Biochemist: The target is the DUF1847 domain-containing protein from Methanosarcinaceae, and the sequence modelled is: MQCALCRNKECLVGKNCSVLKSGLEYNGENLKSIQISAWLESDSAKRTKLEEIAIYSKRLGYRKIGIAFCIEHEREARLVYDILSRYFEVFSVCCKVCSLEKESLGIKKTESQGFEAACNPIGQALLLNNDGTDLNIMLGLKTGYDILFAKCSEAPAITLPLLELPYLGDSEIDFIE
The binder is a 76-residue minibinder, and it starts as: MDLVKVEVQAPRRMSQRELVREAERLARRLIREYPSARHVKVIVSSPDGSEVIFALADKEGGRWRILYYAFRGIPQ

Structure prediction before any mutation:
């Protein structure tokens, strides 16, 4: 398939140029999912990505949400946890789970001495699978780690971009007791 | 007490900016009232629940930093 190069776009008017016939997998939950997705796309309310994930999940009857996050973004993970825990049972796993040593995976350390934990996206997925999550959110997983997580996740997995968090600003207090 | 968490409903309809100011006011009061706290979480909901403001305060190096986030409730 070369749709990126297509100049005709006859699929917009009912022509099927693909090898796929009838019998697409739009039944049960998949049918609900596409209908909810279409509703979110057409809805005039301006929503954040996190709000859309929450609405999608509630309307599908999901109860358990997982968060697989990069430890560099634990503050953002805590925010997402605090928000979603109002509506769901939330589980979270950092990228350094199981404390795998970089050298045991043949990964070069950044320092010459001492222990350095490797990122463990497979461990993140397996632990969230054990928790029985209905949907897993990837938060700040770098390229490749997100691919490995998604391959091993039994639940559907979605990336929540850090730039799409619903941040309004900050204030600072110089208060010393 | 390491963490102080308070959730309130605004007494009247308020703009998002007004809700943020209310959340900051409450967070500042809790920081003063609980000197041993290291974390303060304030949640302010609009009267109809259609908008929720999170004020998440953390103590770092003798200073407090408060981050503000919006979240609308999930429609029925």
């Amino acid at each position: 398939m070369q749709c990126a190069l297509c100049r005709n776009k006859e699929c917009l008017v009912g022509k099927n140029c693909s090898v796929l016939k009838s019998g697409l997998e739009y039944n049960g939950e998949n049918l609900k999912s596409i209908q909810i997705s279409a509703w979110l796309e057409s809805d005039s309310a301006k929503r954040t990505k996190l709000e859309e994930i929450a609405i999608y999940s509630k309307r599908l009857g999901y109860r358990k949400i997982g968060i697989a996050f990069c430890i560099e973004h634990e503050r953002e993970a805590r925010l997402v946890y605090d928000i979603l825990s109002r509506y769901f049972e939330v589980f979270s796993v950092c990228c350094k789970v199981c404390s795998l040593e970089k050298e045991s995976l043949g990964i070069k350390k950044t320092e010459s001495q001492g222990f350095e934990a490797a990122c463990n996206p497979i461990g993140q997925a397996l632990l969230l699978n054990n928790d029985g999550t209905d949907l897993n959110i990837m938060l700040g997983l770098k390229t490749g780690y997100d691919i490995l997580f998604a391959k091993c996740s039994e639940a559907p997995a979605i990336t929540l971009p850090l730039l799409e968090l619903p941040y309004l600003g900050d204030s600072e207090i110089d208060f010393i007791e | 007490m390491d963490l102080v968490k308070v959730e309130v409903q605004a007494p009247r309809r308020m703009s998002q900016r007004e809700l943020v100011r209310e959340a900051e006011r409450l967070a500042r009061r809790l920081i003063r009232e609980y000197p041993s706290a290291r974390h303060v979480k304030v949640i302010v909901s609009s009267p109809d629940g259609s908008e929720v403001i999170f004020a998440l305060a953390d103590k770092e190096g003798g200073r407090w930093r408060i981050l503000y986030y919006a979240f609308r409730g999930i429609p029925q």
Everything we say about binding here comes from computation; none of it has been measured. The first swap is I66N, in the binder's strand 4. Is the I66N variant predicted to bind the target worse than the starting design?

Structural biologist: Yes, far worse, so the starting design stays the running best. I66 pairs backbone to backbone with the target's S171 and rests its side chain against the target's I173. With N66 the model no longer settles on a trustworthy pose, so there are no new contacts to read. A likely reason is that asparagine puts a polar group where a greasy one had been covering an isoleucine.

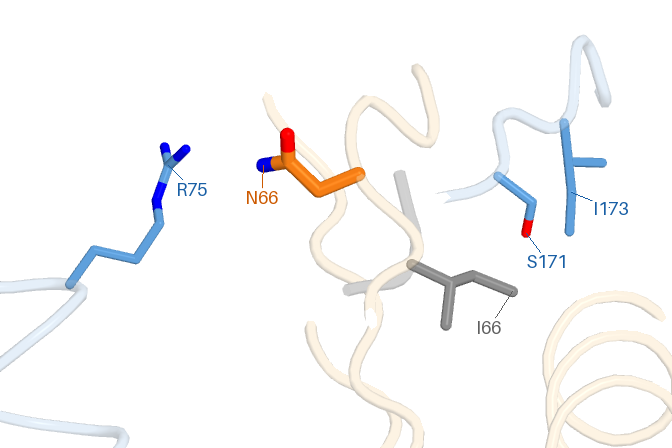
I66N laid onto the earlier design's pose, with the old side chain gray, the new one orange, and the target's R75, S171 and I173 blue. Throughout, dashed lines are the polar contacts of just the one model drawn; the text follows the consensus of the predictions, so the two can differ.

Biochemist: The next round makes three swaps at once, L56P/Y68W/R72Y. L56 is in strand 3, the other two in strand 4. Choose a label for the predicted effect: beneficial, detrimental or neutral.

Structural biologist: Detrimental, by a plain margin, and the starting design stays. L56 had packed against the target's L79, and P56 makes no lasting contact. W68 keeps Y68's backbone pairing with the target's L168 and G169 and its hydrogen bond to S171, and covers a little more surface. Y72 keeps the backbone hydrogen bond to the target's E51 but loses the one R72's side chain made to the backbone of K46. Elsewhere, E24 loses its hydrogen bond to the target's S171. Proline is a poor fit for a strand, which may contribute, but the three swaps can't be separated.

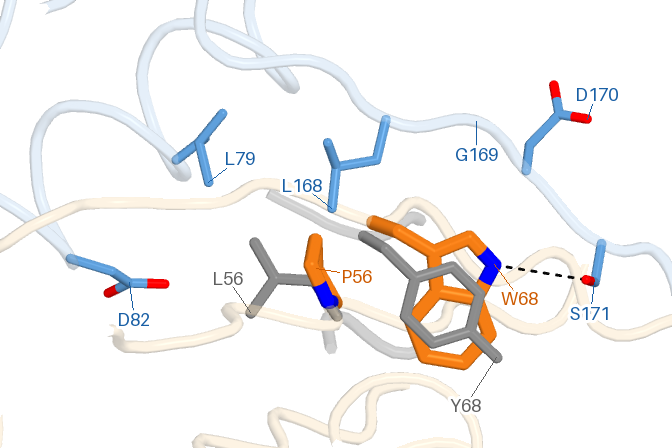
Y68W and L56P, with the target's L79, D82, L168, G169, D170 and S171.

Biochemist: Now Y68F alone, again from the starting design. Is it expected to be affinity-enhancing or affinity-reducing?

Structural biologist: Expected to be neither; it ranks about level, and the running best is unchanged. F68 keeps the backbone pairing with the target's L168 and G169 and still lies against D170 and S171. Only the side chain's hydrogen bond to S171 goes, because phenylalanine has no hydroxyl. The ring and the backbone seem to do most of the work here.

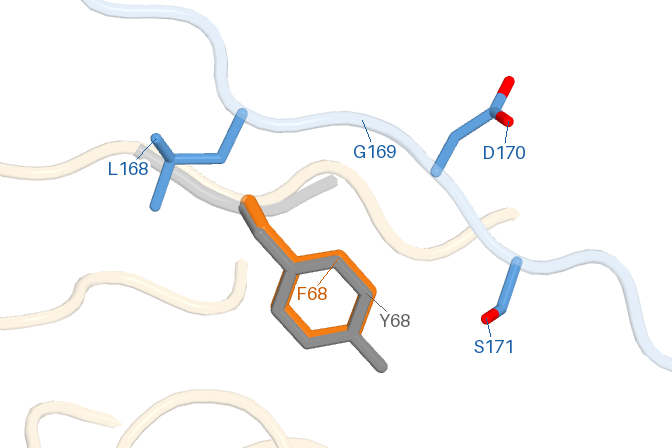
Y68F, with the target's L168, G169, D170 and S171.

Biochemist: Position 68 comes up again in R28K/R65I/Y68D, with R28 on helix 1 and R65 on strand 4. Is this variant predicted to bind worse?

Structural biologist: Yes, far worse, so it is not carried forward. In the running best, R28 packs against the target's I173, R65 forms a salt bridge with D170, and Y68 lies over D170 and S171. None of the three replacements has a pose worth trusting. Two of the changes look unfavorable next to the target's D170: I65 gives up a positive charge, and D68 brings in a negative one. The round can't say which matters more.

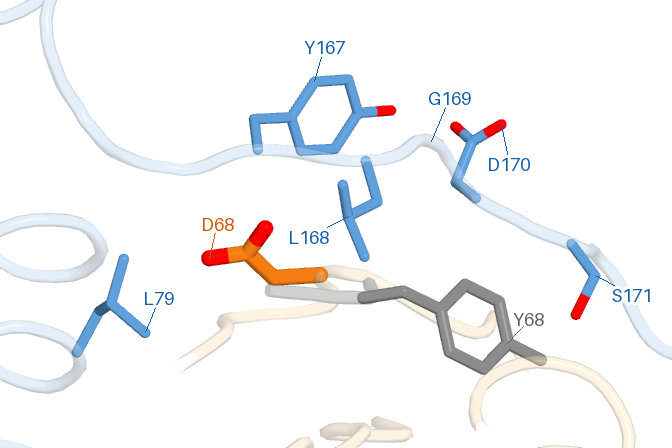
Y68D laid onto the earlier design's pose, with the target's L79, Y167, L168, G169, D170 and S171.

Biochemist: Next is E60K, a charge reversal on strand 3. Beneficial, detrimental or neutral?

Structural biologist: Predicted neutral, so the starting design remains the running best. E60 forms a salt bridge with the target's R75, and K60 has no lasting contact with the target. Lysine and arginine are both positive, so losing that bridge makes sense. The level ranking suggests that the bridge was adding little.

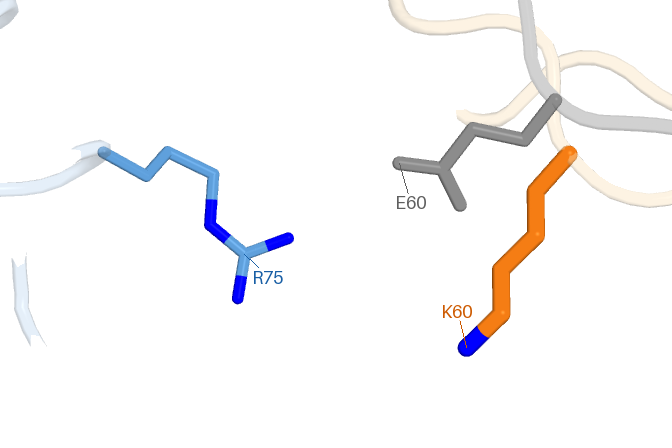
E60K, with the target's R75.

Biochemist: The same swap returns with a partner on helix 1, as R32K/E60K. Is the pair expected to enhance affinity or reduce it?

Structural biologist: Expected to do neither, and nothing is carried forward. Position 32 has no steady contact with the target as arginine or as lysine, and the swap keeps its positive charge. K60 again gives up the bridge to the target's R75. This time R63's salt bridge with the target's E172 drops out too, yet the ranking hardly moves.

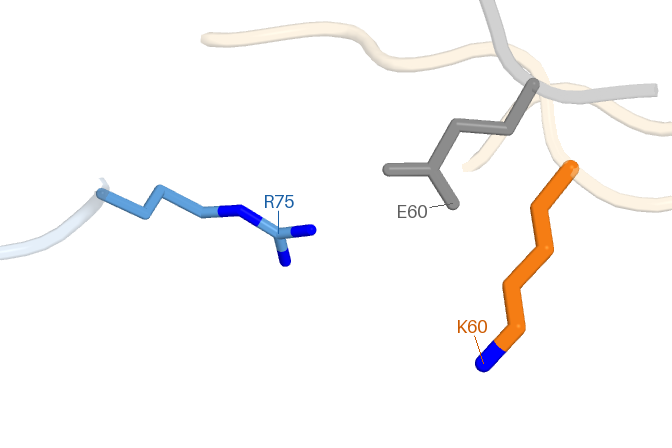
E60K from the R32K/E60K variant, with the target's R75.

Biochemist: Two strand 4 residues change next, R63I/F71Y. Is that variant predicted to bind the target worse?

Structural biologist: Yes, plainly worse, so the running best stays. R63 makes salt bridges with the target's E172 and D174, while F71 sits among L50, E51, I83 and Y87. Neither new residue is placed with confidence. Isoleucine can't replace a positive charge beside two acids, which probably hurts. Tyrosine also adds a polar hydroxyl to a mostly greasy site, but its share of the loss is unknown.

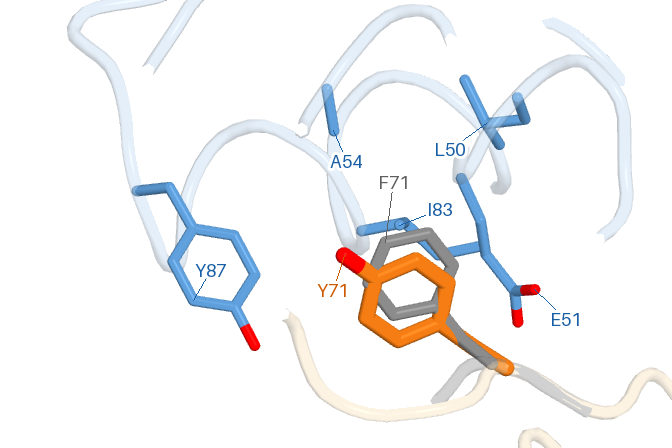
F71Y, with the target's L50, E51, A54, I83 and Y87.

Biochemist: Then R28F/A70N, one swap on helix 1 and one on strand 4. Which label fits: beneficial, detrimental or neutral?

Structural biologist: Detrimental in the predictions, and not carried forward. The direct contacts look intact: F28 still packs on the target's I173, and N70 keeps both the backbone pairing with P166 and the contact with L168. The losses are at neighbors, where I66 comes away from the target's I173 and L67 from Y167. Perhaps the bulkier, polar asparagine disturbs the strand, but the contacts don't settle it.

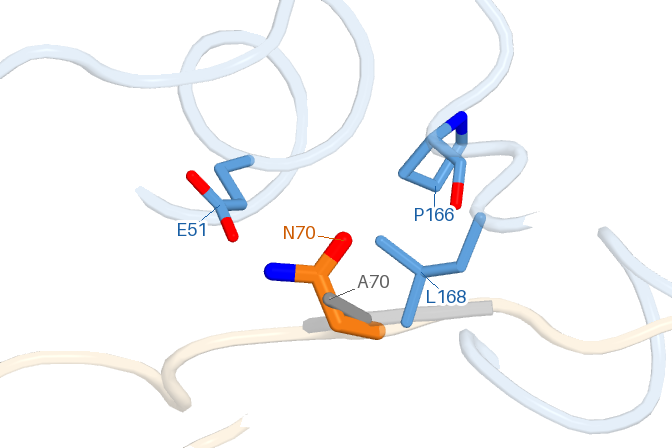
A70N, with the target's E51, P166 and L168.

Biochemist: Back to strand 3 with D58E/E60L. Affinity-enhancing or affinity-reducing?

Structural biologist: Neither is expected; it ranks about level, and the starting design is still the running best. E58 picks up a salt bridge with the target's R75, while L60 makes only marginal contact with that same arginine. In effect, the acid facing R75 moves from position 60 to position 58. E24's hydrogen bond to the target's S171 is lost along the way, with no visible cost.

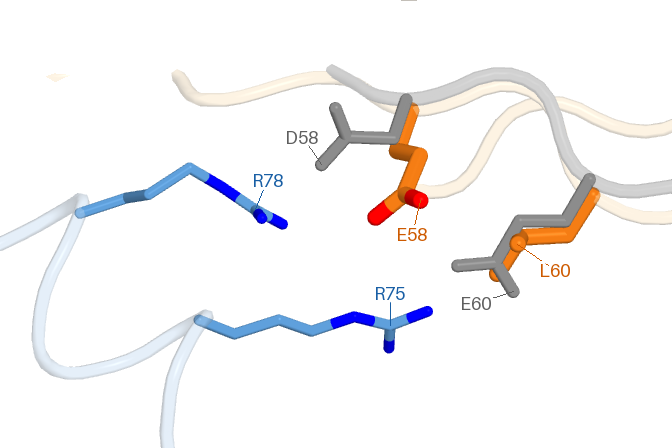
D58E and E60L, with the target's R75 and R78.

Biochemist: Next is E51I, also on strand 3. This is the binder's own E51, not the target's. Is the variant predicted to bind worse?

Structural biologist: No, better, and I51 is carried forward in a new running best. The contacts don't explain it, since neither the glutamate nor the isoleucine has a steady contact with the target. Isoleucine generally suits a strand, so the benefit could come through the binder's own fold, but that is a guess.

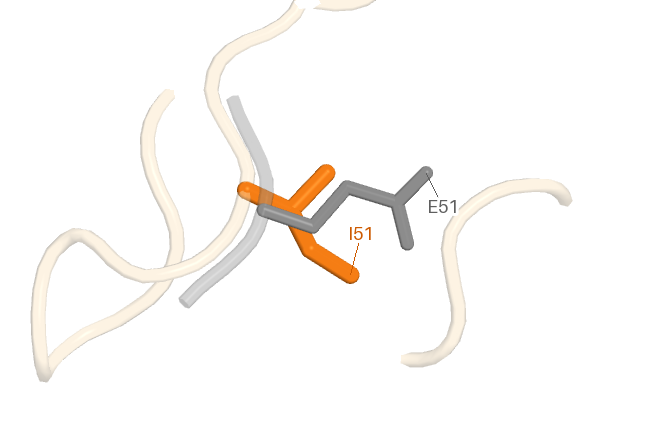
E51I, with no target residue close enough to be drawn.

Biochemist: On top of I51, strand 3 now gets F54Y. Beneficial, detrimental or neutral?

Structural biologist: Neutral by prediction, so the running best keeps F54. The phenylalanine packs on the target's D82, I83 and R86. The tyrosine stays on D82 and I83, gives up R86 and reaches L79. R63's salt bridge with the target's E172 and L67's contact with R75 are lost. An aromatic ring remains in place either way, which fits the small effect.

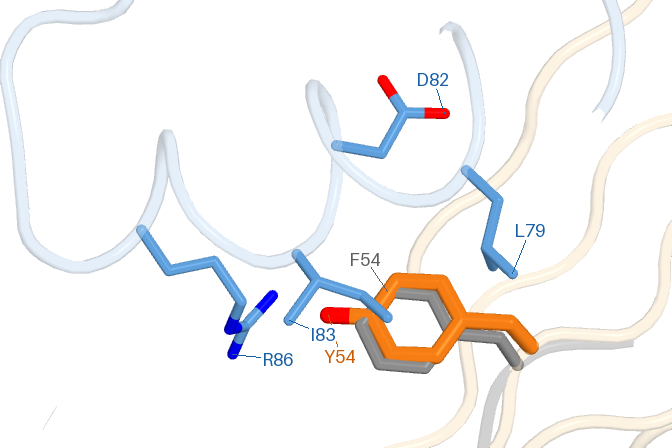
F54Y, with the target's L79, D82, I83 and R86.

Biochemist: Another triple follows: E24A on helix 1 with R63V and A70H on strand 4. Is it expected to enhance affinity or reduce it?

Structural biologist: Expected to reduce it, and it is dropped. E24 had only grazed the target's S171, and A24 makes no steady contact. V63 still leans on the target's E172 but can't form the salt bridge R63 had there. H70 keeps the backbone pairing with P166 and packs on P166 and L168. Nearby, R72 loses its salt bridge with the target's E51, and I74 its contact with I55. The lost charge at 63 is a plausible contributor, though the round doesn't isolate it.

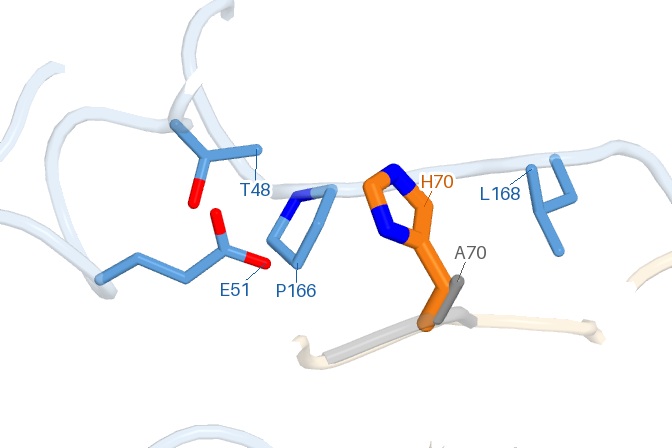
A70H, with the target's T48, E51, P166 and L168.

Biochemist: Next, K41L on strand 2 together with Y69R on strand 4. Is the variant predicted to bind worse?

Structural biologist: Yes, far worse, so the running best stands. K41 packs on the target's D82 and forms a salt bridge with it, and Y69 covers L79, P166 and Y167. Neither replacement has a dependable pose. Putting a charged arginine where an aromatic ring met greasy residues is a likely problem, but K41L changed at the same time.

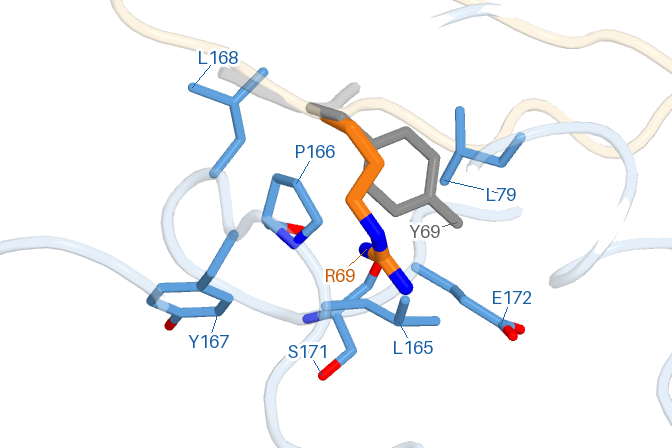
Y69R, with the target's L79, L165, P166, Y167, L168, S171 and E172.

Biochemist: F54Y comes back, now joined by L67Q on strand 4. Pick a label: beneficial, detrimental or neutral.

Structural biologist: Beneficial by prediction, and both swaps are carried forward. Y54 makes the same exchange as before, keeping the target's D82 and I83 and trading R86 for L79. L67 had packed on the target's R75, Y167 and D170. Q67 stays on Y167 and makes a hydrogen bond to R75, which a leucine side chain can't do. F54Y alone ranked level on this same background, so the gain seems to need L67Q, either by itself or paired with Y54.

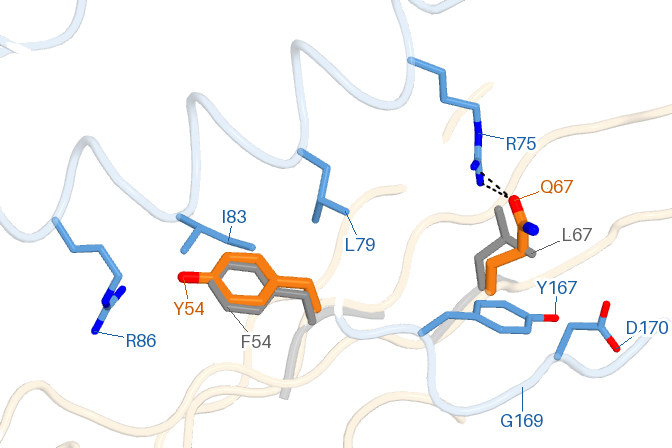
F54Y and L67Q, with the target's R75, L79, I83, R86, Y167, G169 and D170.

Biochemist: From that new running best, Y68F returns with G73A, a loop swap. Affinity-enhancing or affinity-reducing?

Structural biologist: Expected to be reducing, so neither is carried forward. F68 keeps the backbone pairing with the target's L168 and G169 and its packing, but loses the hydrogen bond to S171. A73 grazes the target's Y87 just as G73 did, while P75 loses its contact with I55. Y68F alone ranked level on the starting design, so the cost may come from G73A, the pairing or the changed background.

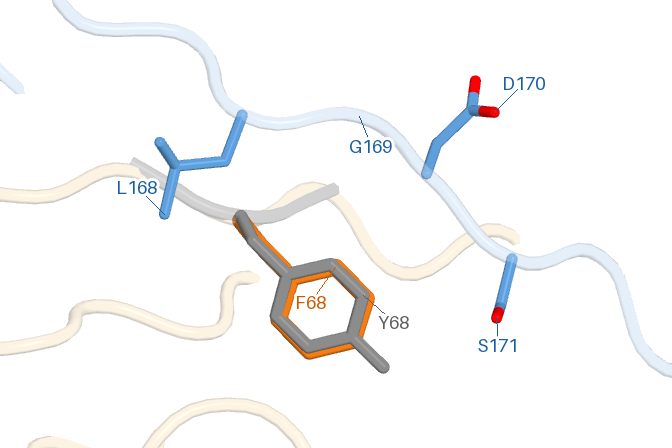
Y68F, with the target's L168, G169, D170 and S171.

Biochemist: Now a single swap on strand 4, F71D. Is it predicted to bind the target worse?

Structural biologist: Yes, far worse, and the running best is unchanged. F71 is surrounded by the target's L50, E51, A54, I83 and Y87, and D71 has no reliable pose there. With only one swap, the loss belongs to this position. A negative charge suits neither the greasy neighbors nor the target's E51.

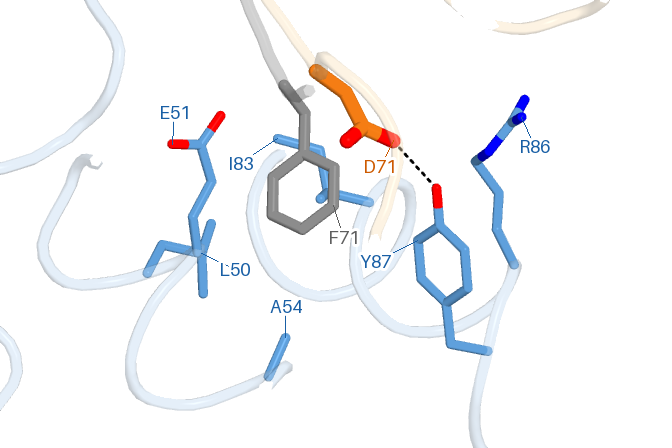
F71D, with the target's L50, E51, A54, I83, R86 and Y87.

Biochemist: Next is K41N/V52W/G73A, on strand 2, strand 3 and the loop. Beneficial, detrimental or neutral?

Structural biologist: Beneficial in the predictions, and all three are carried forward. N41 gives up K41's salt bridge and only brushes the target's R78 and D82. W52 packs on the target's R86 as V52 did, with a larger aromatic surface that may help. A73 still just grazes Y87. Around them, Y69 gains contact with the target's L165, Q76 packs on Y87, and I74 makes a backbone hydrogen bond to Y87. I31 loses F175, and R65 no longer packs on D170. The credit can't be divided among the three.

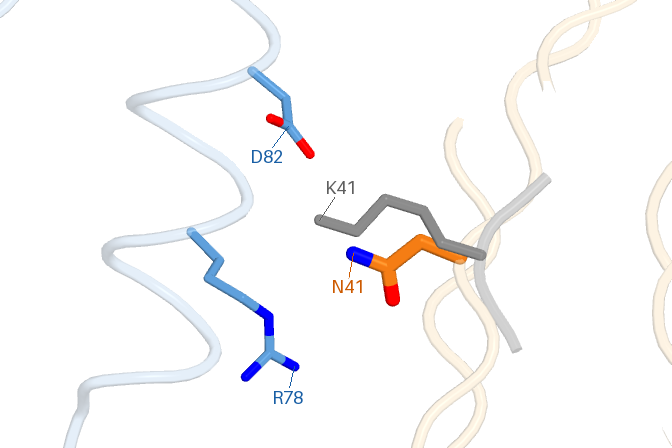
K41N, with the target's R78 and D82.

Biochemist: So which design finishes as the overall best?

Structural biologist: That last one. It carries K41N, E51I, V52W, F54Y, L67Q and G73A, and is predicted to bind far better than the starting design. Its sequence is: MDLVKVEVQAPRRMSQRELVREAERLARRLIREYPSARHVNVIVSSPDGSIWIYALADKEGGRWRIQYYAFRAIPQ

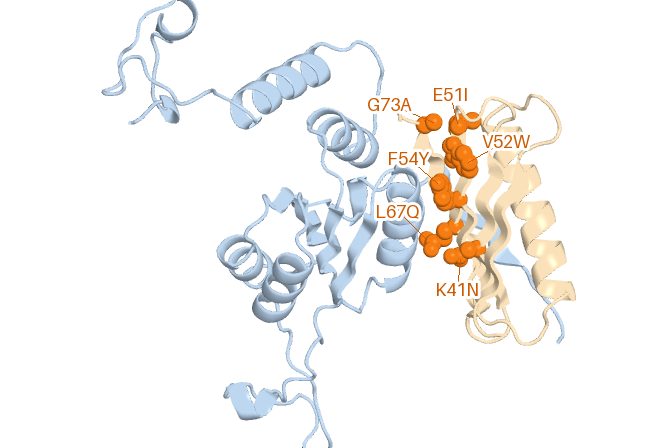
The whole final complex, with the target pale blue, the binder pale orange, and the side chains that differ from the start shown as orange spheres.

Biochemist: What does this target want from a binder, then?

Structural biologist: The predictions favor strand 4 as the core of the interface, its backbone pairing with the target's strand from P166 to I173. Position 66 should stay greasy against the target's I173, since I66N alone is far worse. Position 71 wants a greasy aromatic among L50, I83 and Y87. An acid there is heavily penalized, and tyrosine was tried only beside R63I, in a losing round.

Position 68 wants an aromatic ring. Tyrosine is the safer choice, because phenylalanine ranked level alone but lost ground alongside G73A. Position 67 favors glutamine, which can hydrogen-bond to the target's R75, at least with Y54 present. Position 54 accepts either phenylalanine or tyrosine.

The evidence is softer elsewhere. Keeping arginine at 63, facing the target's E172 and D174, looks wise, as both rounds that removed it lost, though each had other swaps. The same caution supports a small alanine at 70 and an aromatic at 69. Tryptophan at 52, over the target's R86, appears only in a winning trio.

Not every charge pair is worth defending. Position 60 can lose its bridge to R75 at no predicted cost, and K41's bridge to D82 is absent from the best design. I51 is a reminder that a helpful swap need not touch the target at all. What to avoid most is a polar or acidic side chain where strand 4 meets the target's greasy patches.